# Mutating a nanobody against an AAA+ ATPase domain protein

The target is an ORC1/DEAH AAA+ ATPase domain-containing protein from Actinomycetes, possibly a single domain of it.

Target sequence: MTRGPITPTEAADDEGADHYLNLPGAHVVATDALLAVRDNLADVIEAKAMMCVHGDAGLGKTLSVNTSLREQPAGSVCRVQFRARPTPRDIRHTLFEALAIGGDPPRKPIEFDRVLKDVLAERFRVLVCDEAQWMSRECFEYWRHLWDDRFTDMAIVFVGGGDCYEVLRREPMLSSRVYVWQEFRRMPRAQVLRVIPAYHRIWANTDPELIAFADKSAGHGNFRSWAKITAHAARTLDKIGRDTVDGDVLGYVFSKLSGRSS

Starting nanobody, numbered sequentially along the chain: EVQLVESGGGLVQAGGSLRLSCAASGFTFSDYIMTWYRQAPGKEREWVAAIFSGGDIRYADSVKGRFTISRDNSKNTVYLQMNSLKPEDTAVYYCNVRIPIDGGATRNYWGQGTQVTVSS

Backbone model:
């Protein structure tokens, strides 16, 4: 925490979710949201309950959950991710692979469920279901089915956009099992001014008003956006042999961002 | 408007028992998970036990087998029966409920706490 640039091995292998730590010189910073996730997740784990982490893309949800789980015993965190519209069958197969169960998956759902439940009963796990906004109510009911079993031993963390919140919140049988609802919002200005100087050295001595301007113009309290700004600024600083963003550098970066908007 | 009021604490010899109660008001009690926490002097608040709206129960390893959580939805009350008490159980015991609010965040509500002191 006190130094060093980068990033757990798992974060380095992630695609799409938390790329802002792939930038050389970027650091994990203790945002209000990260600290809240850490504390809440500890309680969810103690209760062996469900948690819903939700909010817009690029706000650091996945990073905050992964960071908070780093101290868990080896093999006690099982991560799954879905692209579009999975079925309960897709969940079974994804879990079979993620739990590293040997042999061929059973063909009959009843036998498949038994195998999964037997494995999930052997020891405690935290199951992280990322991109949960793609799951239907039927899929969430299948997760609840696994969780409700007398012998399975797990906490479940759903991470995703607002659609996952809406489905879980709307269904009483699902929402009654969610111990914590953690919303991620864009960082307010005061937090941006505290966090960005710690995120990357090129901002450490930058005039706070320039940081505020960059946030209003392009960052918008979003780490993914700030990673883009920081990457352009770092490249510019490397070219001119300097190490701190000032007004001239920021102006140049914004001219490049305007010309490069996709 | 949400109120949680703990009672039943006191001084007890090691090996003894106490029953804590938490009377709740200002929300639909039967819909929510009720939790007991405790905090010893100079230490962080520690999760102890939870009872879910559907009746599922969870305990911290340090109290499993000795403590029993229960609820009576007709009285809007959650209980903690503490048996085989040890000096390390000495703490202020807090009742908690987590209630979702608009926008998808959760608000924590706490009671004032009840002191449990276990003498050796």
């Amino acid at each position: 925490m006190t130094r060093g640039p980068i990033t757990p091995t798992e974060a380095a292998d992630d695609e799409g979710a938390d790329h802002y730590l792939n930038l050389p010189g970027a650091h994990v910073v203790a945002t209000d949201a990260l600290l809240a996730v850490r504390d809440n997740l500890a309680d969810v784990i103690e209760a062996k309950a469900m948690m819903c982490v939700h909010g817009d893309a690029g706000l650091g949800k996945t990073l905050s959950v992964n960071t908070s789980l780093r101290e868990q015993p080896a093999g006690s965190v099982c991560r799954v991710q879905f692209r579009a519209r999975p079925t309960p069958r897709d969940i079974r197969h994804t879990l079979f692979e993620a739990l590293a169960i040997g042999g061929d998956p059973p063909r009959k759902p009843i036998e498949f469920d038994r195998v999964l439940k037997d494995v999930l009963a052997e020891r405690f796990r935290v199951l992280v279901c990322d991109e949960a906004q793609w799951m239907s109510r039927e899929c969430f009911e299948y997760w609840r089915h696994l969780w409700d079993d007398r012998f399975t031993d797990m906490a479940i963390v759903f991470v995703g956009g607002g659609d996952c919140y809406e489905v879980l919140r709307r269904e009483p049988m699902l929402s009654s099992r969610v111990y914590v609802w953690q919303e991620f919002r864009r960082m307010p200005r005061a937090q941006v001014l505290r966090v960005i100087p710690a995120y990357h050295r090129i901002w450490a001595n930058t005039d706070p008003e320039l940081i505020a301007f960059a946030d209003k113009s392009a960052g918008h309290g979003n780490f993914r956006s700030w990673a883009k700004i920081t990457a352009h600024a770092a490249r510019t600083l490397d070219k001119i042999g300097r190490d701190t963003v000032d007004g001239d550098v920021l102006g140049y970066v914004f001219s490049k961002l305007s010309g490069r908007s996709s | 408007e949400v109120q949680l009021v703990e009672s039943g604490g006191g001084l007890v010899q090691a090996g003894g028992s106490l029953r804590l109660s938490c009377a709740a008001s200002g929300f639909t009690f039967s819909d929510y998970i009720m939790t007991w926490y405790r905090q010893a002097p100079g230490k962080e608040r520690e999760w102890v036990a939870a009872i879910f709206s559907g009746g599922d129960i969870r305990y911290a390893d340090s109290v499993k087998g000795r403590f029993t959580i229960s609820r009576d939805n007709s009285k809007n009350t959650v209980y903690l029966q503490m048996n085989s008490l040890k000096p390390e159980d000495t703490a202020v015991y807090y009742c908690n409920v987590r209630i979702p609010i608009d926008g998808g965040a959760t608000r924590n509500y706490w009671g004032q706490g009840t002191q449990v002191t276990v003498s050796s």

Every structure here, and every gain or loss in binding, is a computational estimate rather than a measurement.

## The three CDR loops

Is the F52V variant predicted to be a stronger or weaker binder than the starting design, our initial baseline?

Result: Much weaker. The binder's Phe52, in CDR2, rests against the target's Ala49 and Trp147. With valine, no reliable binding arrangement emerges. Valine is also hydrophobic, but probably too short to replace a broad aromatic ring.

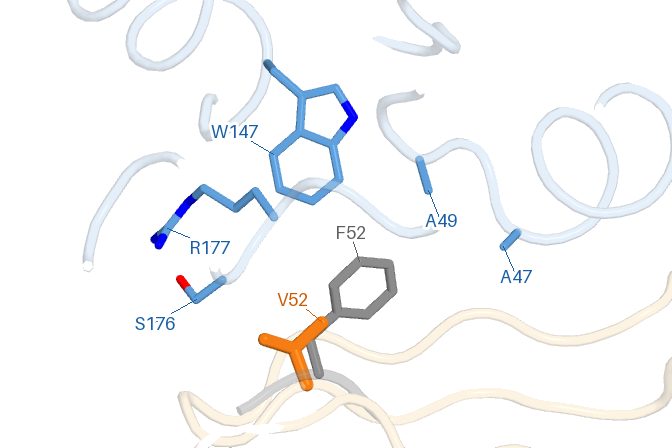
F52V laid onto the baseline pose near Ala49 and Trp147, with the old side chain gray, the new one orange and target residues blue. Only one of the repeated predictions is pictured each time, with dashes for its possible hydrogen bonds; some don't hold up in repeat predictions, and the text doesn't count them.

Does G104P compromise predicted recognition of the target?

Result: Yes, recognition is compromised. In CDR3, the backbone of Gly104 hydrogen-bonds to the target's His54. Proline loses that bond and leans against the target's Glu183 instead. Its ring restricts the backbone and removes the amide hydrogen, either of which could explain the loss.

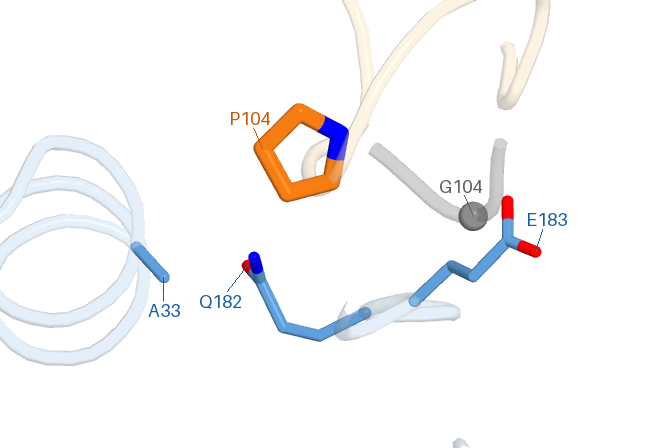
G104P near the target's Gln182 and Glu183, with the old binder laid onto the new pose.

If we introduce T35E, should we expect the binder to improve?

Result: No, expect a steep decline. Thr35 of CDR1 hydrogen-bonds to the target's Tyr179, whereas the glutamate variant cannot be placed with confidence. Glutamate can accept hydrogen bonds, but its length and charge may not fit where a compact hydroxyl serves.

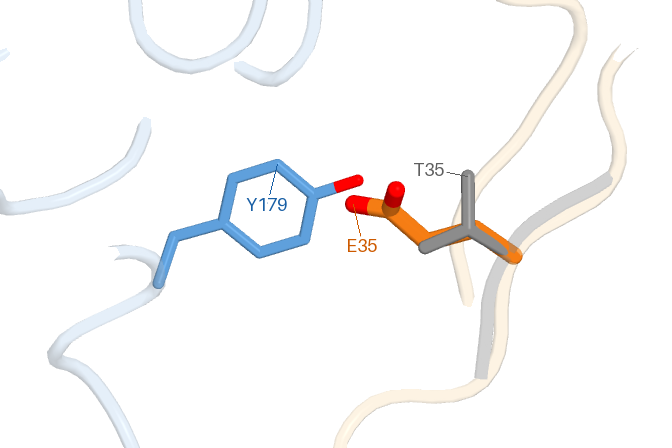
T35E laid onto the baseline pose beside the target's Tyr179.

Does I33R weaken or strengthen the modelled association with the target?

Result: It weakens it greatly. Ile33, also in CDR1, makes nonpolar contact with the target's Tyr179. Arginine leaves the model without a dependable pose, suggesting that a long, charged side chain is a poor substitute beside this ring.

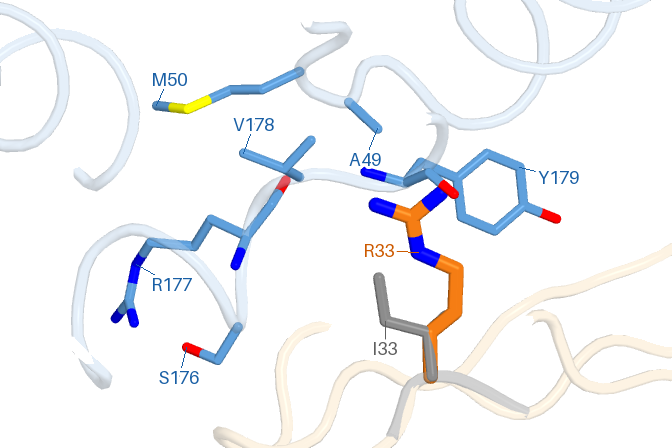
I33R laid onto the baseline pose near the target's Arg177, Val178 and Tyr179.

Is the variant with F52E and P100D predicted to be stronger or weaker than the baseline?

Result: Much weaker. In the baseline, Phe52 meets the target's Ala49 and Trp147, while Pro100 of CDR3 lies against its Arg169 and Trp181. The variant has no convincing pose. Both mutations put a charge where a nonpolar ring meets tryptophan, and this step cannot separate their effects.

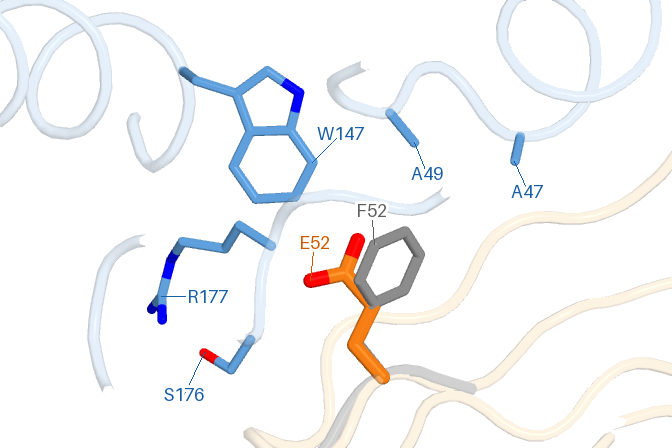
F52E laid onto the baseline pose near the target's Ala49, Trp147 and Arg177.

Do G54A and R107K together compromise predicted recognition?

Result: No, recognition improves. Neither position 54 in CDR2 nor position 107 in CDR3 touches the target consistently, before or after, so their contacts do not explain the gain. An effect on loop shape is possible, but neither mutation can be credited alone. Both carry forward into the new baseline.

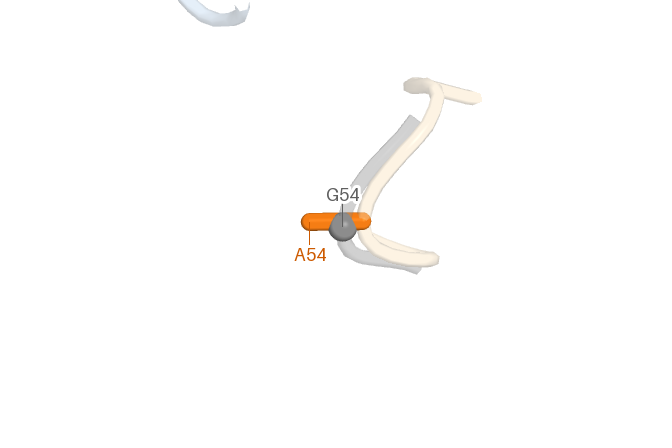
G54A, with no target residue close enough to be drawn.

If we introduce F52L and R98Q, should we expect an improvement?

Result: No, expect a sharp decline. In this baseline, Phe52 touches the target's Arg177 as well as Ala49 and Trp147. Arg98 of CDR3 forms a salt bridge with the target's Asp43, and both lies against and hydrogen-bonds to Tyr179. The variant finds no trustworthy placement. Leucine lacks the flat ring and glutamine the positive charge, and either loss could be responsible.

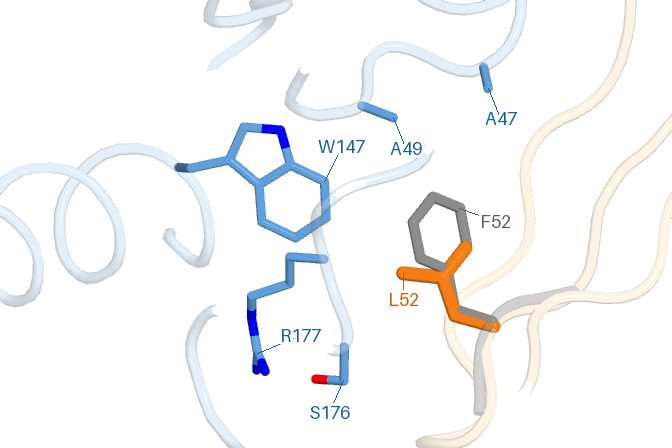
F52L laid onto the baseline pose near the target's Ala49, Trp147 and Arg177.

## CDR3 along the target's strand, and the CDR2 face

Does A105S weaken or strengthen the predicted association?

Result: It strengthens it. Ala105 of CDR3 only grazes the target's Trp181, whereas serine hydrogen-bonds to the backbone of the target's Glu183. A strand's backbone offers polar groups that a methyl cannot use, so the small added hydroxyl is the likely source of the gain. Ser105 joins the baseline.

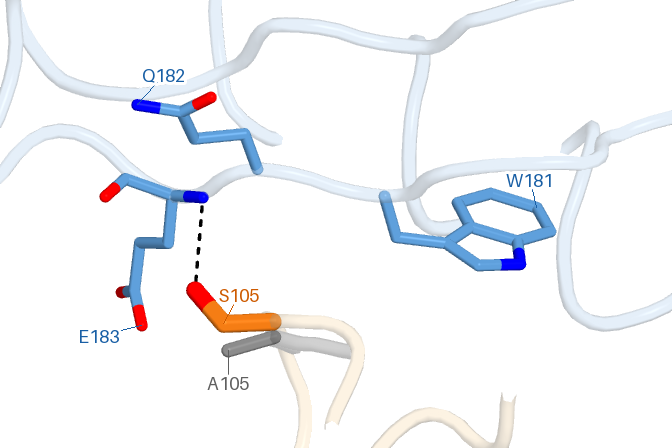
A105S beside the target's Trp181, Gln182 and Glu183.

Is the variant with D56S and T106A computed to bind more strongly or more weakly than the baseline?

Result: Far more weakly. Asp56 of CDR2 touches the target's Trp147, though it sits near the like-charged Asp148. Thr106 of CDR3 rests on the target's Val180 and bonds to the Trp181 backbone through both its own backbone and its hydroxyl.

The variant docks differently, with Ser56 merely brushing the target's Asp118 and Glu122, and Ala106 its Ala100. Any relief of charge repulsion seems outweighed by lost contacts, though neither mutation is tested alone.

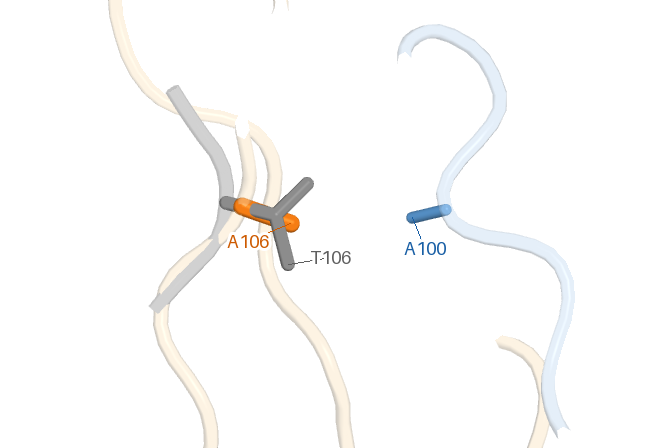
T106A near the target's Ala100, with the old binder laid onto the new pose.

Does R58I compromise modelled recognition of the target?

Result: Yes, severely. Arg58 of CDR2 lies along the target's Ala47 and Lys48 and hydrogen-bonds to the Ala47 backbone. With isoleucine, the placement becomes uncertain. Arginine's reach and hydrogen-bonding tip probably both matter, and isoleucine offers neither.

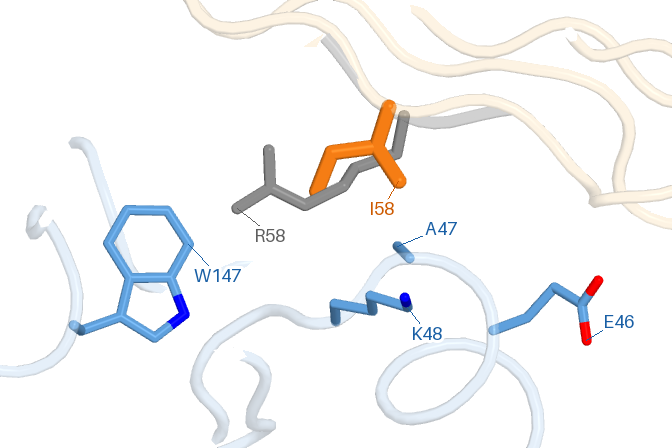
R58I near the target's Glu46, Ala47, Lys48 and Trp147.

If we introduce F52E on its own, should we expect the binder to improve?

Result: No, expect a large decline. Phe52's contacts with the target's Ala49, Trp147 and Arg177 give way to an unresolved pose. Glutamate could in principle pair with Arg177, but that apparently cannot replace the ring's packing. On this baseline, F52E is damaging without P100D.

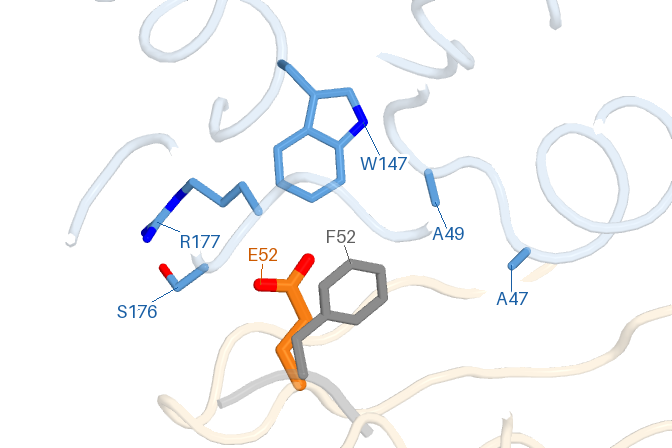
F52E near the target's Ala49, Trp147 and Arg177.

## Around the target's Tyr179

Do I33E and S105D together weaken or strengthen the predicted association?

Result: They weaken it greatly. Glu33 still touches the target's Tyr179, as isoleucine does. Asp105 keeps serine's bond to the Glu183 backbone and gains a salt bridge with the target's Arg185, but also presses against the like-charged Glu183.

Elsewhere, the binder's Phe52 trades Trp147 for Tyr179, and its Arg58 loses contact with Lys48. Repulsion at position 105 or a poorly accommodated charge at 33 could outweigh the new salt bridge.

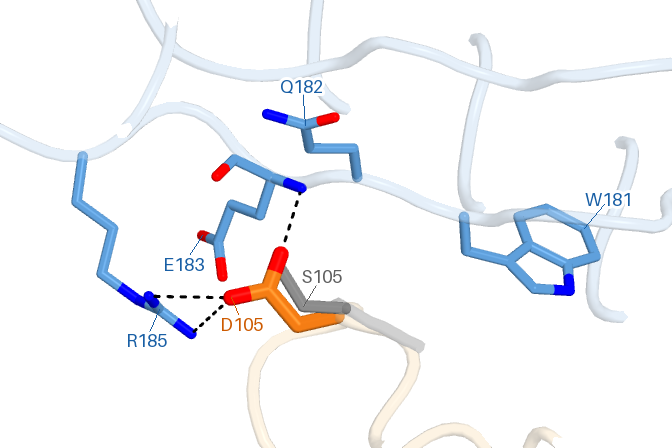
S105D near the target's Trp181, Gln182, Glu183 and Arg185.

Is the R98M variant predicted to be stronger or weaker than the baseline?

Result: Much weaker. Methionine still reaches the target's Asp43 and Tyr179, but forms neither arginine's salt bridge to the former nor its hydrogen bond to the latter. The binder's Arg58 also slips off Lys48. Filling the space appears insufficient without the charged tip, which fits the earlier decline involving R98Q.

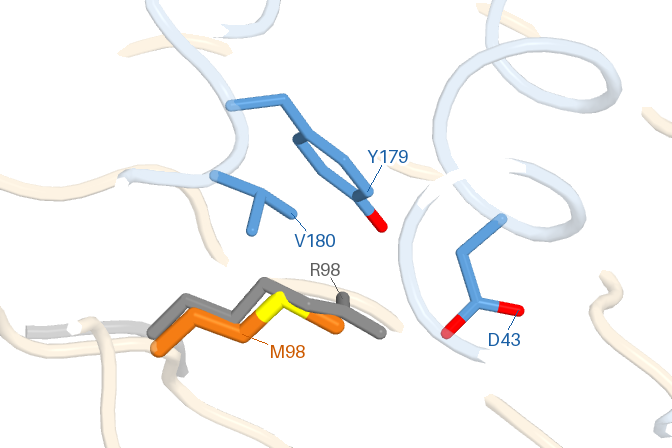
R98M near the target's Asp43, Tyr179 and Val180.

Do I33S and T106W together compromise predicted recognition?

Result: Yes, badly. Ser33 still meets the target's Tyr179, with less nonpolar surface than isoleucine. Trp106 lies against the target's Arg169 and Trp181, but gives up threonine's Val180 contact and its bonds to the Trp181 backbone.

The binder's Ala50 and Phe52 now touch Tyr179, and its Lys64 approaches the like-charged Lys48. Meanwhile Arg58 loses its packing with Lys48, Arg98 with Tyr179, and Pro100 with Trp181. The bulky tryptophan may pry CDR3 from the strand, although Ser33 could also contribute.

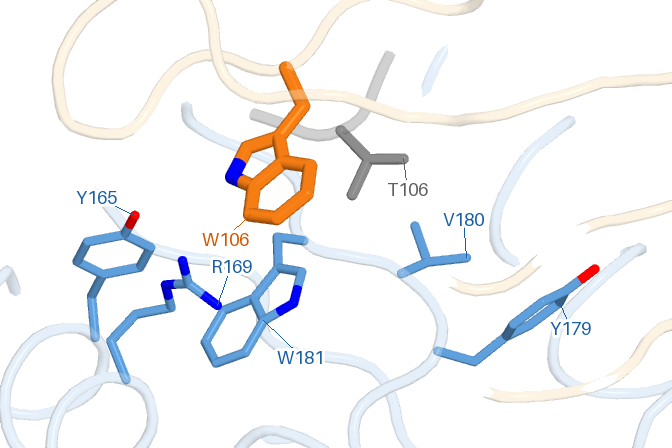
T106W near the target's Arg169, Val180 and Trp181.

If we introduce F52Y, should we expect the binder to improve?

Result: No, expect a decline, though a milder one than with other replacements here. Tyrosine keeps phenylalanine's contacts with the target's Trp147 and Arg177 but loses Ala49.

In the binder's framework, Tyr37 leaves Asp43 to hydrogen-bond with Tyr179, and the Trp47 backbone gains a bond to Glu46. In CDR2, Asp56 gains a salt bridge with Arg177, while Arg58 loses its bond to the Ala47 backbone. The ring seems to preserve much of the fit, with the extra hydroxyl shifting its neighbors unfavorably.

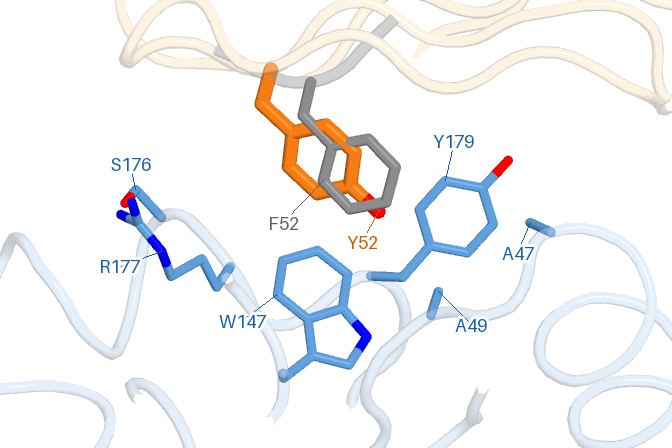
F52Y near the target's Ala49, Trp147, Arg177 and Tyr179.

## The interface as a whole

The best design carries G54A, A105S and R107K. It is predicted to bind far better than the starting nanobody, with a confidently modelled interface.

Final sequence: EVQLVESGGGLVQAGGSLRLSCAASGFTFSDYIMTWYRQAPGKEREWVAAIFSAGDIRYADSVKGRFTISRDNSKNTVYLQMNSLKPEDTAVYYCNVRIPIDGGSTKNYWGQGTQVTVSS

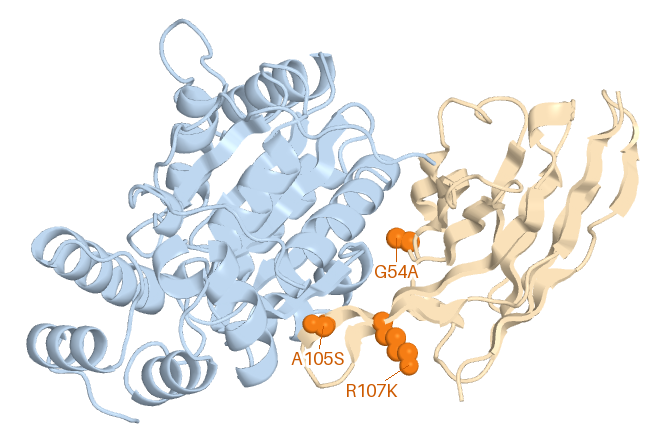
The final complex, with the target pale blue, the binder pale orange and the side chains changed by G54A, A105S and R107K as orange spheres.

The predictions favor a binder that surrounds the target's Tyr179 with nonpolar Ile33, the small hydroxyl of Thr35, Trp47 and Arg98. Position 98 appears to need a positive charge for the target's Asp43, which Tyr37 also engages. In CDR2, they favor phenylalanine at 52 against Ala49, Trp147 and Arg177, and a long hydrogen-bond donor, Arg58, reaching the Ala47 backbone.

In CDR3, they favor small residues that hydrogen-bond to the target's strands: Gly104 to His54, Ser105 to the Glu183 backbone and Thr106 to the Trp181 backbone, with Pro100 resting against Trp181. The evidence for keeping positions 56, 100 and 106, like that for Ala54 and Lys107, comes only from paired mutations.

The predictions argue against charges at 33, 35 or 52, against removing the arginines at 58 or 98, and against proline at 104. Less certainly, they discourage an acid at 105 or a bulky residue at 106. A new salt bridge does not ensure a predicted gain when established contacts are lost along with it.